Fitting a minibinder to a PorT family protein

How can a helical binder cover a stretch of β-sheet rich in greasy side chains while also satisfying a polar loop beside it? That is the problem a PorT family protein poses for this 64-residue minibinder. Every complex described here is a computer model, and every outcome a prediction rather than a measurement.

Target sequence: MKTYILTLAFGLILSMAHAQQADNEVRTIFGSKQDRSNGGYGAIMVNYSEIMNRDAIVVGGRGAWVVDHNFGLGLGGYGFMTDPQMDDVKGEEYQINGGYGGLILEPIVGAKKPVHLSFPILIGAGGVAYNKHWQEYEPDYEYDYETYEDSDAFFVVEPGVEVEFNMLKFFRLGLSVSYRYTSDISLSYKDDTIGAPTPNVIGSPDMLRGFNYGIVMKFGKF

Starting binder: NEEEEKEEERRRSRAMIEILEEALEEVQEIRRELGPRATYVQDQMLLALIAMLETAIEIIEAQL

Predicted complex (target, then binder):
Amino acid sequence: MKTYILTLAFGLILSMAHAQQADNEVRTIFGSKQDRSNGGYGAIMVNYSEIMNRDAIVVGGRGAWVVDHNFGLGLGGYGFMTDPQMDDVKGEEYQINGGYGGLILEPIVGAKKPVHLSFPILIGAGGVAYNKHWQEYEPDYEYDYETYEDSDAFFVVEPGVEVEFNMLKFFRLGLSVSYRYTSDISLSYKDDTIGAPTPNVIGSPDMLRGFNYGIVMKFGKF
Amino acid sequence: NEEEEKEEERRRSRAMIEILEEALEEVQEIRRELGPRATYVQDQMLLALIAMLETAIEIIEAQL
């Protein structure tokens, strides 16, 4: 293997470390002349994660107001899915998918510097389902009704850290790590499922808890 | 002076583009090397990363 994603990310960080910085840092929002700067951004995020010990992709977006360059307040949302795997009970390939969203609170440290940190926290809710993998032919809409095993809702808190590079005045690129912490998940095979395990559970209560590792592109007025 | 400052910004942008283009080429090579061995999620991640790198390069190039 010639190159790892981590190697590419590390090289980007090192190259950006040579970026110039202007010491025009705005004072903290509550301490100077009561002048406040207002901005806003939208962002797209792609993350790798593990869900139920399977590789998962988590894709999302968020939008936020930025106050005095150092605090964001907004909303975000993510969709996730895992690799499919054979379910020996059902005899077919199944995957975990779902989504979550909520309020974003985002302290930002050193926002005017070429390389800086952001600490987004998502607080919200979502849903998860255990479904048959979509790659097979679907002769009619009965497929959707009969491929669903179970679903559940959850509350989520996802604190994270982003290393952000100011590529342009309106464009930031970042690397992120976050931890998705959810309420307990309860999924089970349908009643009368022959060969269902004892206890009848799919996954575990903590199956959605885990790290996200990813890349963020932000656009806006910072 | 103002002309020297503009040229320095263009130089930095070209350096950023070069780094991103090298990253893009490496991600494409990884995807080629995995080929049919890539899992569903692995391939989706590589495609997303390619799209993000291409987009970042295009945005920076537009400012030159």

At the outset, the binder's second helix provides most of the interface. Its beginning hydrogen-bonds to target Asp83, its middle crosses strands bearing target Val46 and Met217, and its end reaches target Leu168 and Phe170. All swaps are in the binder, and each mutant is built from and compared with the incumbent, the best design so far.

1. Does the mutant with glycine in place of Ala23 and threonine in place of Glu26 show enhanced affinity? No, predicted affinity is comparable. Both positions lie in the first helix and make no lasting target contact before or after, which probably explains the indifference. The starting design remains the incumbent.

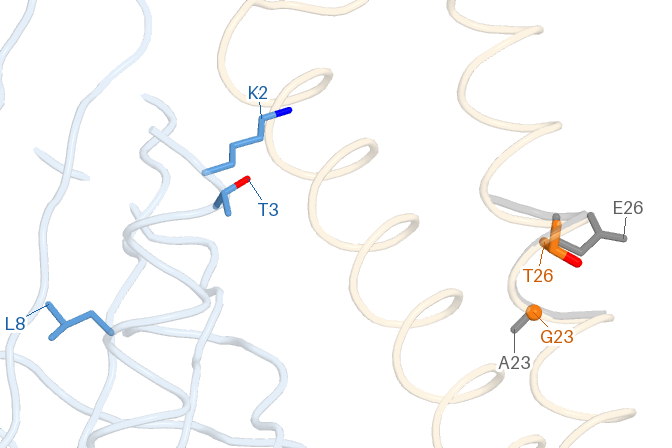
Threonine in place of Glu26 and glycine in place of Ala23, with old side chains gray, new ones orange, and target Lys2, Thr3 and Leu8 blue. In every panel, a dashed line is a polar contact in that particular model; the text counts only contacts that most of the models share.

2. Is affinity lost or gained with valine in place of Leu20 and glutamate in place of Ala56? Neither, by prediction. Valine gives up leucine's faint touch on target Met167 and Leu173, while glutamate keeps target Phe171 and adds Met217 and Phe219. The binder shifts, making some contacts and breaking others, including the hydrogen bond from its Thr39 to target Asp83. Gains and losses may cancel, and neither swap is kept.

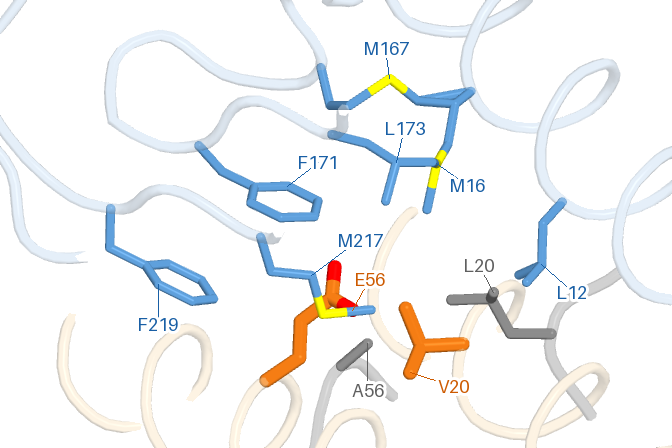
Glutamate in place of Ala56 and valine in place of Leu20, with target Met167, Phe171, Leu173, Met217 and Phe219.

3. Do leucine in place of Ala48 and tryptophan in place of Ile60 undermine what the incumbent does well? Yes, predicted binding suffers badly, and both are dropped. In the incumbent's second helix, Ala48 rests against target Val46 and Ile60 grazes target Met167 and Leu168. The added bulk may prevent the helix from seating, but the mutant cannot be placed reliably, so no contacts reveal which swap is responsible.

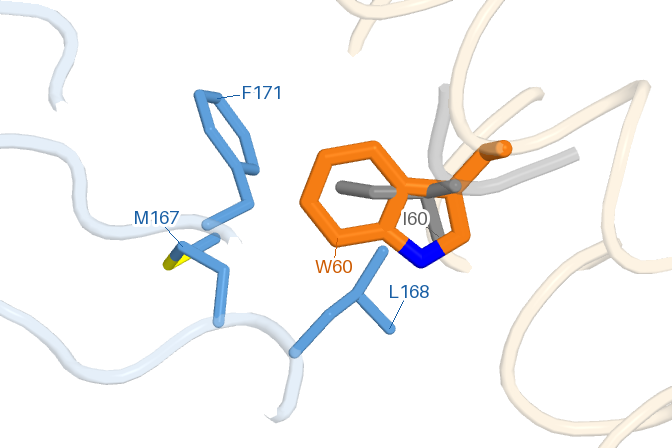
Tryptophan in place of Ile60, with target Met167, Leu168 and Phe171.

4. With glutamine in place of Glu26 and threonine in place of Val41, does the binder become less sticky? Yes, it is predicted to, so the incumbent stays. Position 26 still lacks a steady partner. Binder Val41 nestles among target Asp55, Ala56, Ile57, Thr82 and Asp83. In a shifted pose, threonine adds hydrogen bonds to target Asp55 and Asp83 but leaves Ile57 and Thr82. Those bonds probably fail to repay the lost packing and the cost of stripping water from a hydroxyl.

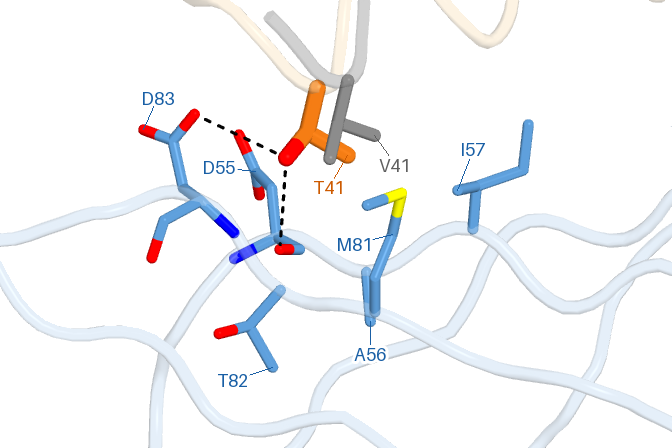
Threonine in place of Val41, with target Asp55, Ala56, Ile57, Thr82 and Asp83.

5. Which way do proline in place of Leu49 and leucine in place of Ile60 shift affinity? Sharply downward in the prediction, and neither is retained. The contacts do not explain this, since light touches become firmer: position 49 on target Ile215, and position 60 on target Met167 and Leu168. Only binder Tyr40 loses a partner, target Pro84. Proline, which lacks a backbone amide hydrogen, may destabilize the second helix, though its effect is not isolated.

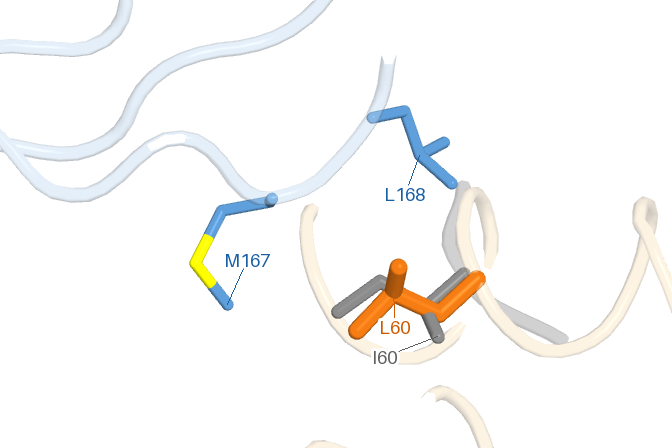
Leucine in place of Ile60, with target Met167 and Leu168.

6. Is affinity enhanced by alanine in place of Met52 and asparagine in place of Gln63? No, computed affinity is diminished, and the mutant is set aside. Binder Met52 spans target Val46, Ile215, Val216 and Met217, whereas alanine reaches only Met217, from which binder Thr55 also separates. Asparagine preserves the contacts with target Leu168 and Phe170, making the lost methionine packing the likelier cause.

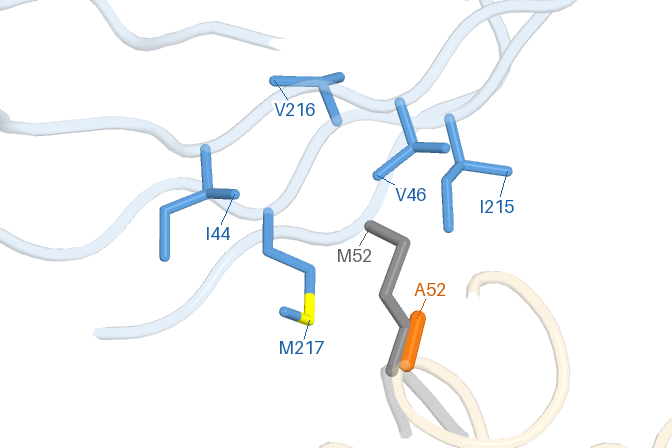
Alanine in place of Met52, with target Val46, Ile215, Val216 and Met217.

7. Does the mutant with histidine in place of Thr39 and isoleucine in place of Ala48 lose or gain affinity? It is predicted to lose, so the incumbent holds. Histidine, in the binder's loop, keeps the hydrogen bond to target Asp83, and isoleucine still meets target Val46, so the contacts offer little explanation. As with leucine earlier, a large residue at position 48 may crowd the sheet, although neither is tested alone.

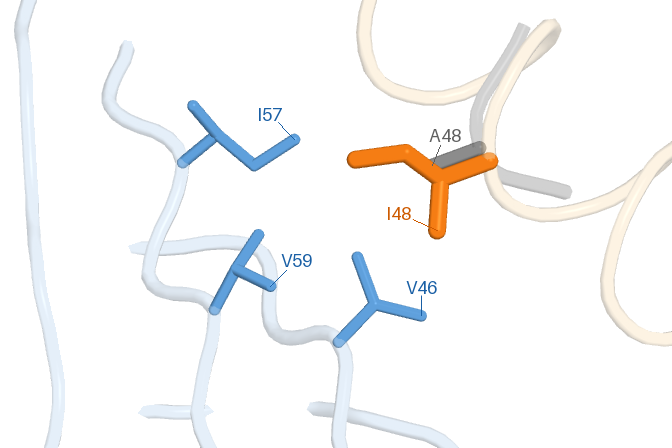
Isoleucine in place of Ala48, with target Val46, Ile57 and Val59.

8. Does arginine in place of both Glu8 and Glu26 undermine the incumbent's grip? No, the mutant keeps pace in the model, without displacing it. Neither first-helix position engages the target steadily with either charge, so these reversals probably matter little to the interface.

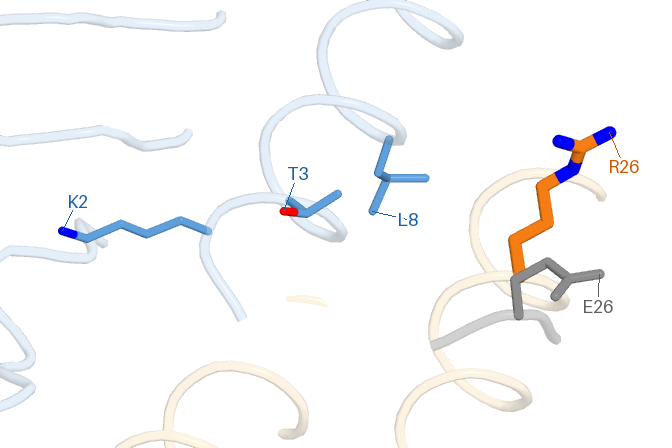
Arginine in place of Glu26, with target Lys2, Thr3 and Leu8.

9. With lysine in place of Glu29 and leucine in place of Met52, is the binder less sticky? No, it is predicted to be about equally sticky, and the incumbent stands. Position 29 has no regular partner either way. Leucine lets go of target Val46 and Val216 but holds Ile215 and Met217, apparently preserving enough hydrophobic cover where alanine does not.

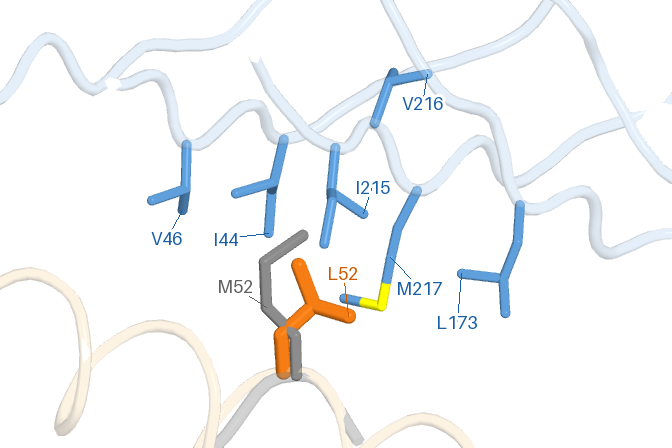
Leucine in place of Met52, with target Val46, Ile215, Val216 and Met217.

10. In which direction do methionine in place of Ile19 and glycine in place of Ala48 move affinity? In neither: expected affinity is about unchanged, and the swaps are not adopted. Position 19 remains uninvolved, while glycine gives up the contact with target Val46. That contact seems dispensable, suggesting that position 48 mainly needs to be small.

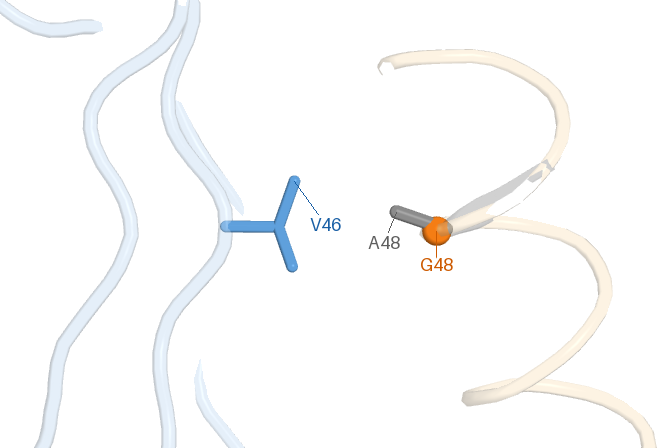
Glycine in place of Ala48, with target Val46.

11. Does the mutant with phenylalanine in place of Tyr40 and asparagine in place of Gln63 show enhanced affinity? Yes, predicted affinity is enhanced, and this becomes the incumbent. The ring keeps target Met81 and Pro84, and its backbone still hydrogen-bonds to target Asp83, though contact with His133 lapses here. Asparagine retains target Leu168 and Phe170. No new contact explains the gain. Shedding the hydroxyl may make the ring easier to bury, but asparagine could also contribute.

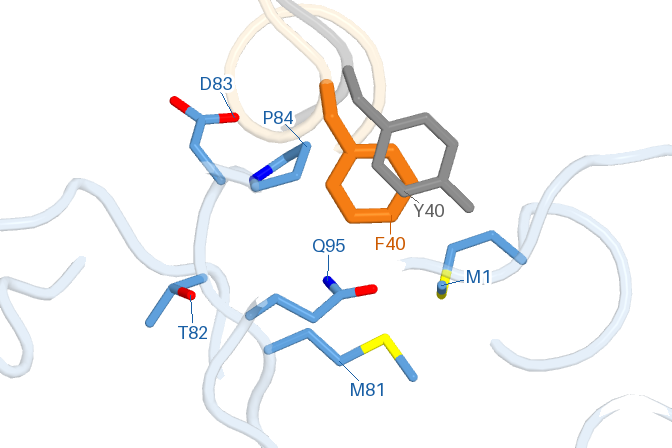
Phenylalanine in place of Tyr40, with the old binder overlaid on the new pose beside target Met81, Asp83 and Pro84.

12. Is affinity lost or gained with phenylalanine in place of Leu20 and arginine in place of Glu29? A large gain is predicted, and both swaps carry forward. Where leucine only brushes target Met167 and Leu173, the ring reaches from the first helix to press on target Phe171 and Met217, good partners for an aromatic face. The binder resettles: its Met16 gains target Phe171, its Gln44 target Ile57, and its Met52 target Ile44, while losses include its Thr39 hydrogen bond. Arginine makes no stable contact, so phenylalanine is the likelier, though unproven, cause.

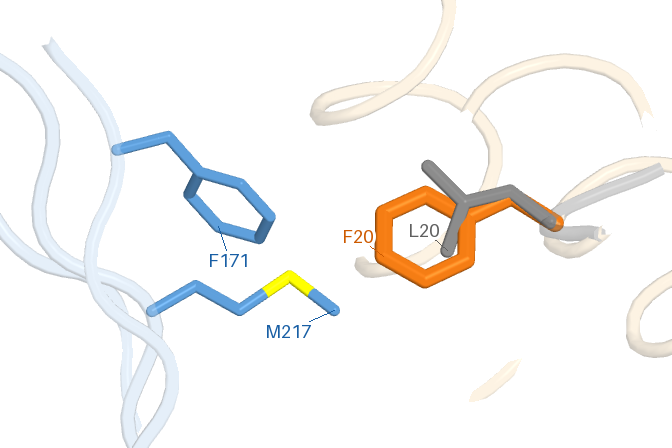
Phenylalanine in place of Leu20, with the old binder overlaid on the new pose beside target Phe171 and Met217.

13. Do leucine in place of Phe20 and phenylalanine in place of Met52 undermine the incumbent? Yes, modelled binding weakens, and neither is kept. Position 20 exchanges target Phe171 and Met217 for Leu173. As the pose shifts, the ring at position 52 also reaches target Leu173 but abandons target Ile44, Met45 and Val46. An aromatic here apparently cannot substitute for one at position 20, though the two effects cannot be separated.

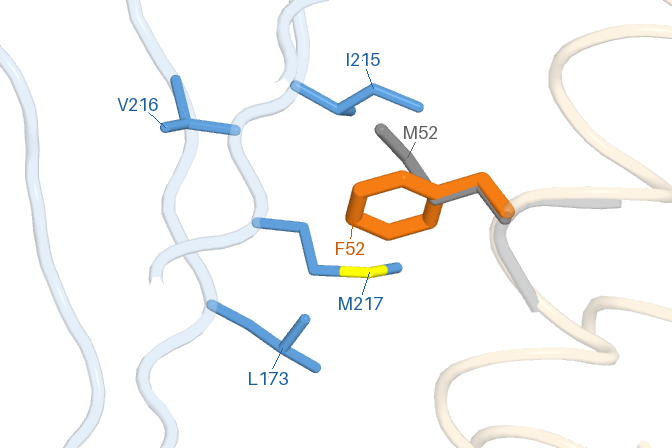
Phenylalanine in place of Met52, with the old binder overlaid on the new pose beside target Leu173, Ile215, Val216 and Met217.

14. With alanine in place of Ser13 and isoleucine in place of Met16, does the binder become less sticky? No, it is predicted to become stickier, and the mutant takes over as incumbent. Serine only skims target Leu168 and Phe170, whereas alanine settles against Leu168. Isoleucine keeps target Met167 and trades Phe171 for Leu168, which binder Glu9 now meets too. Together the swaps seem to give this target leucine a snugger, less polar surround.

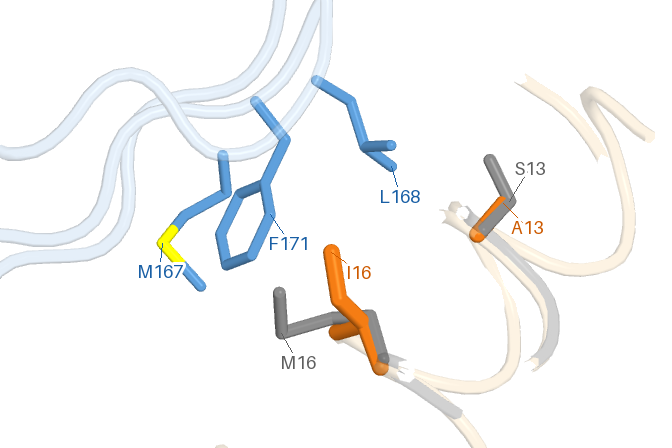
Isoleucine in place of Met16 and alanine in place of Ser13, with the old binder overlaid on the new pose beside target Met167, Leu168 and Phe171.

15. Which way do phenylalanine in place of Leu53 and valine in place of Thr55 shift affinity? Neither way appreciably, by prediction, so the incumbent remains. The ring firms up a glancing contact with target Met217, and valine sits against target Ile44 as threonine does. Extra hydrophobicity at these second-helix positions appears to add little.

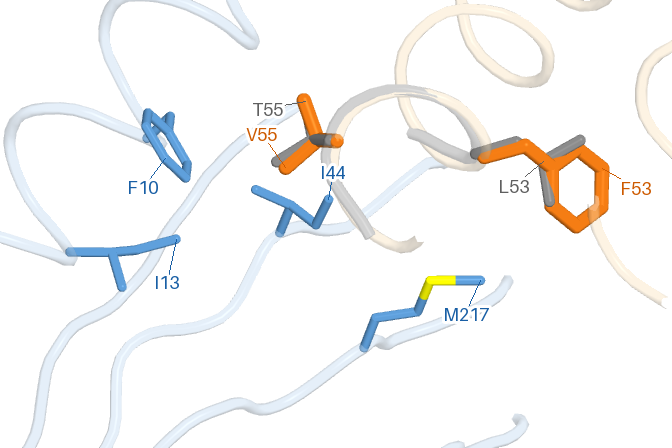
Valine in place of Thr55 and phenylalanine in place of Leu53, with target Ile44 and Met217.

The best design overall is mutant 14, predicted to bind far better than the start, with a confidently modelled interface. It carries Ala13, Ile16, Phe20, Arg29, Phe40 and Asn63.

Final binder: NEEEEKEEERRRARAIIEIFEEALEEVQRIRRELGPRATFVQDQMLLALIAMLETAIEIIEANL

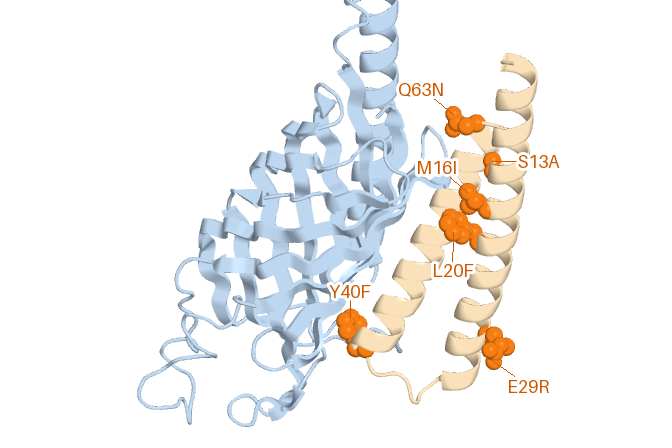
The final complex, with the target pale blue, the binder pale orange, and side chains that differ from the start as orange spheres.

For this target, the predictions favor hydrophobic contact from both helices, though paired swaps leave individual contributions uncertain. On the first helix, they favor an aromatic at position 20 against target Phe171 and Met217, with alanine at 13 and isoleucine at 16 around target Leu168. On the second, they favor phenylalanine at 40 and valine at 41, both with backbone hydrogen bonds to target Asp83. Binder Met45, never varied, covers target Val46, Tyr48 and Ile57. Position 48 appears best kept small, and position 52 suits methionine or leucine over target Ile215 and Met217. Binder Ile60 and Asn63 complete the interface at target Phe170.

The predictions disfavor designs carrying a polar residue at 41, proline at 49, large side chains at 48, tryptophan at 60, or either alanine or phenylalanine at 52. Changing the charge at positions 8 and 26, which lack steady target partners, brings no predicted benefit.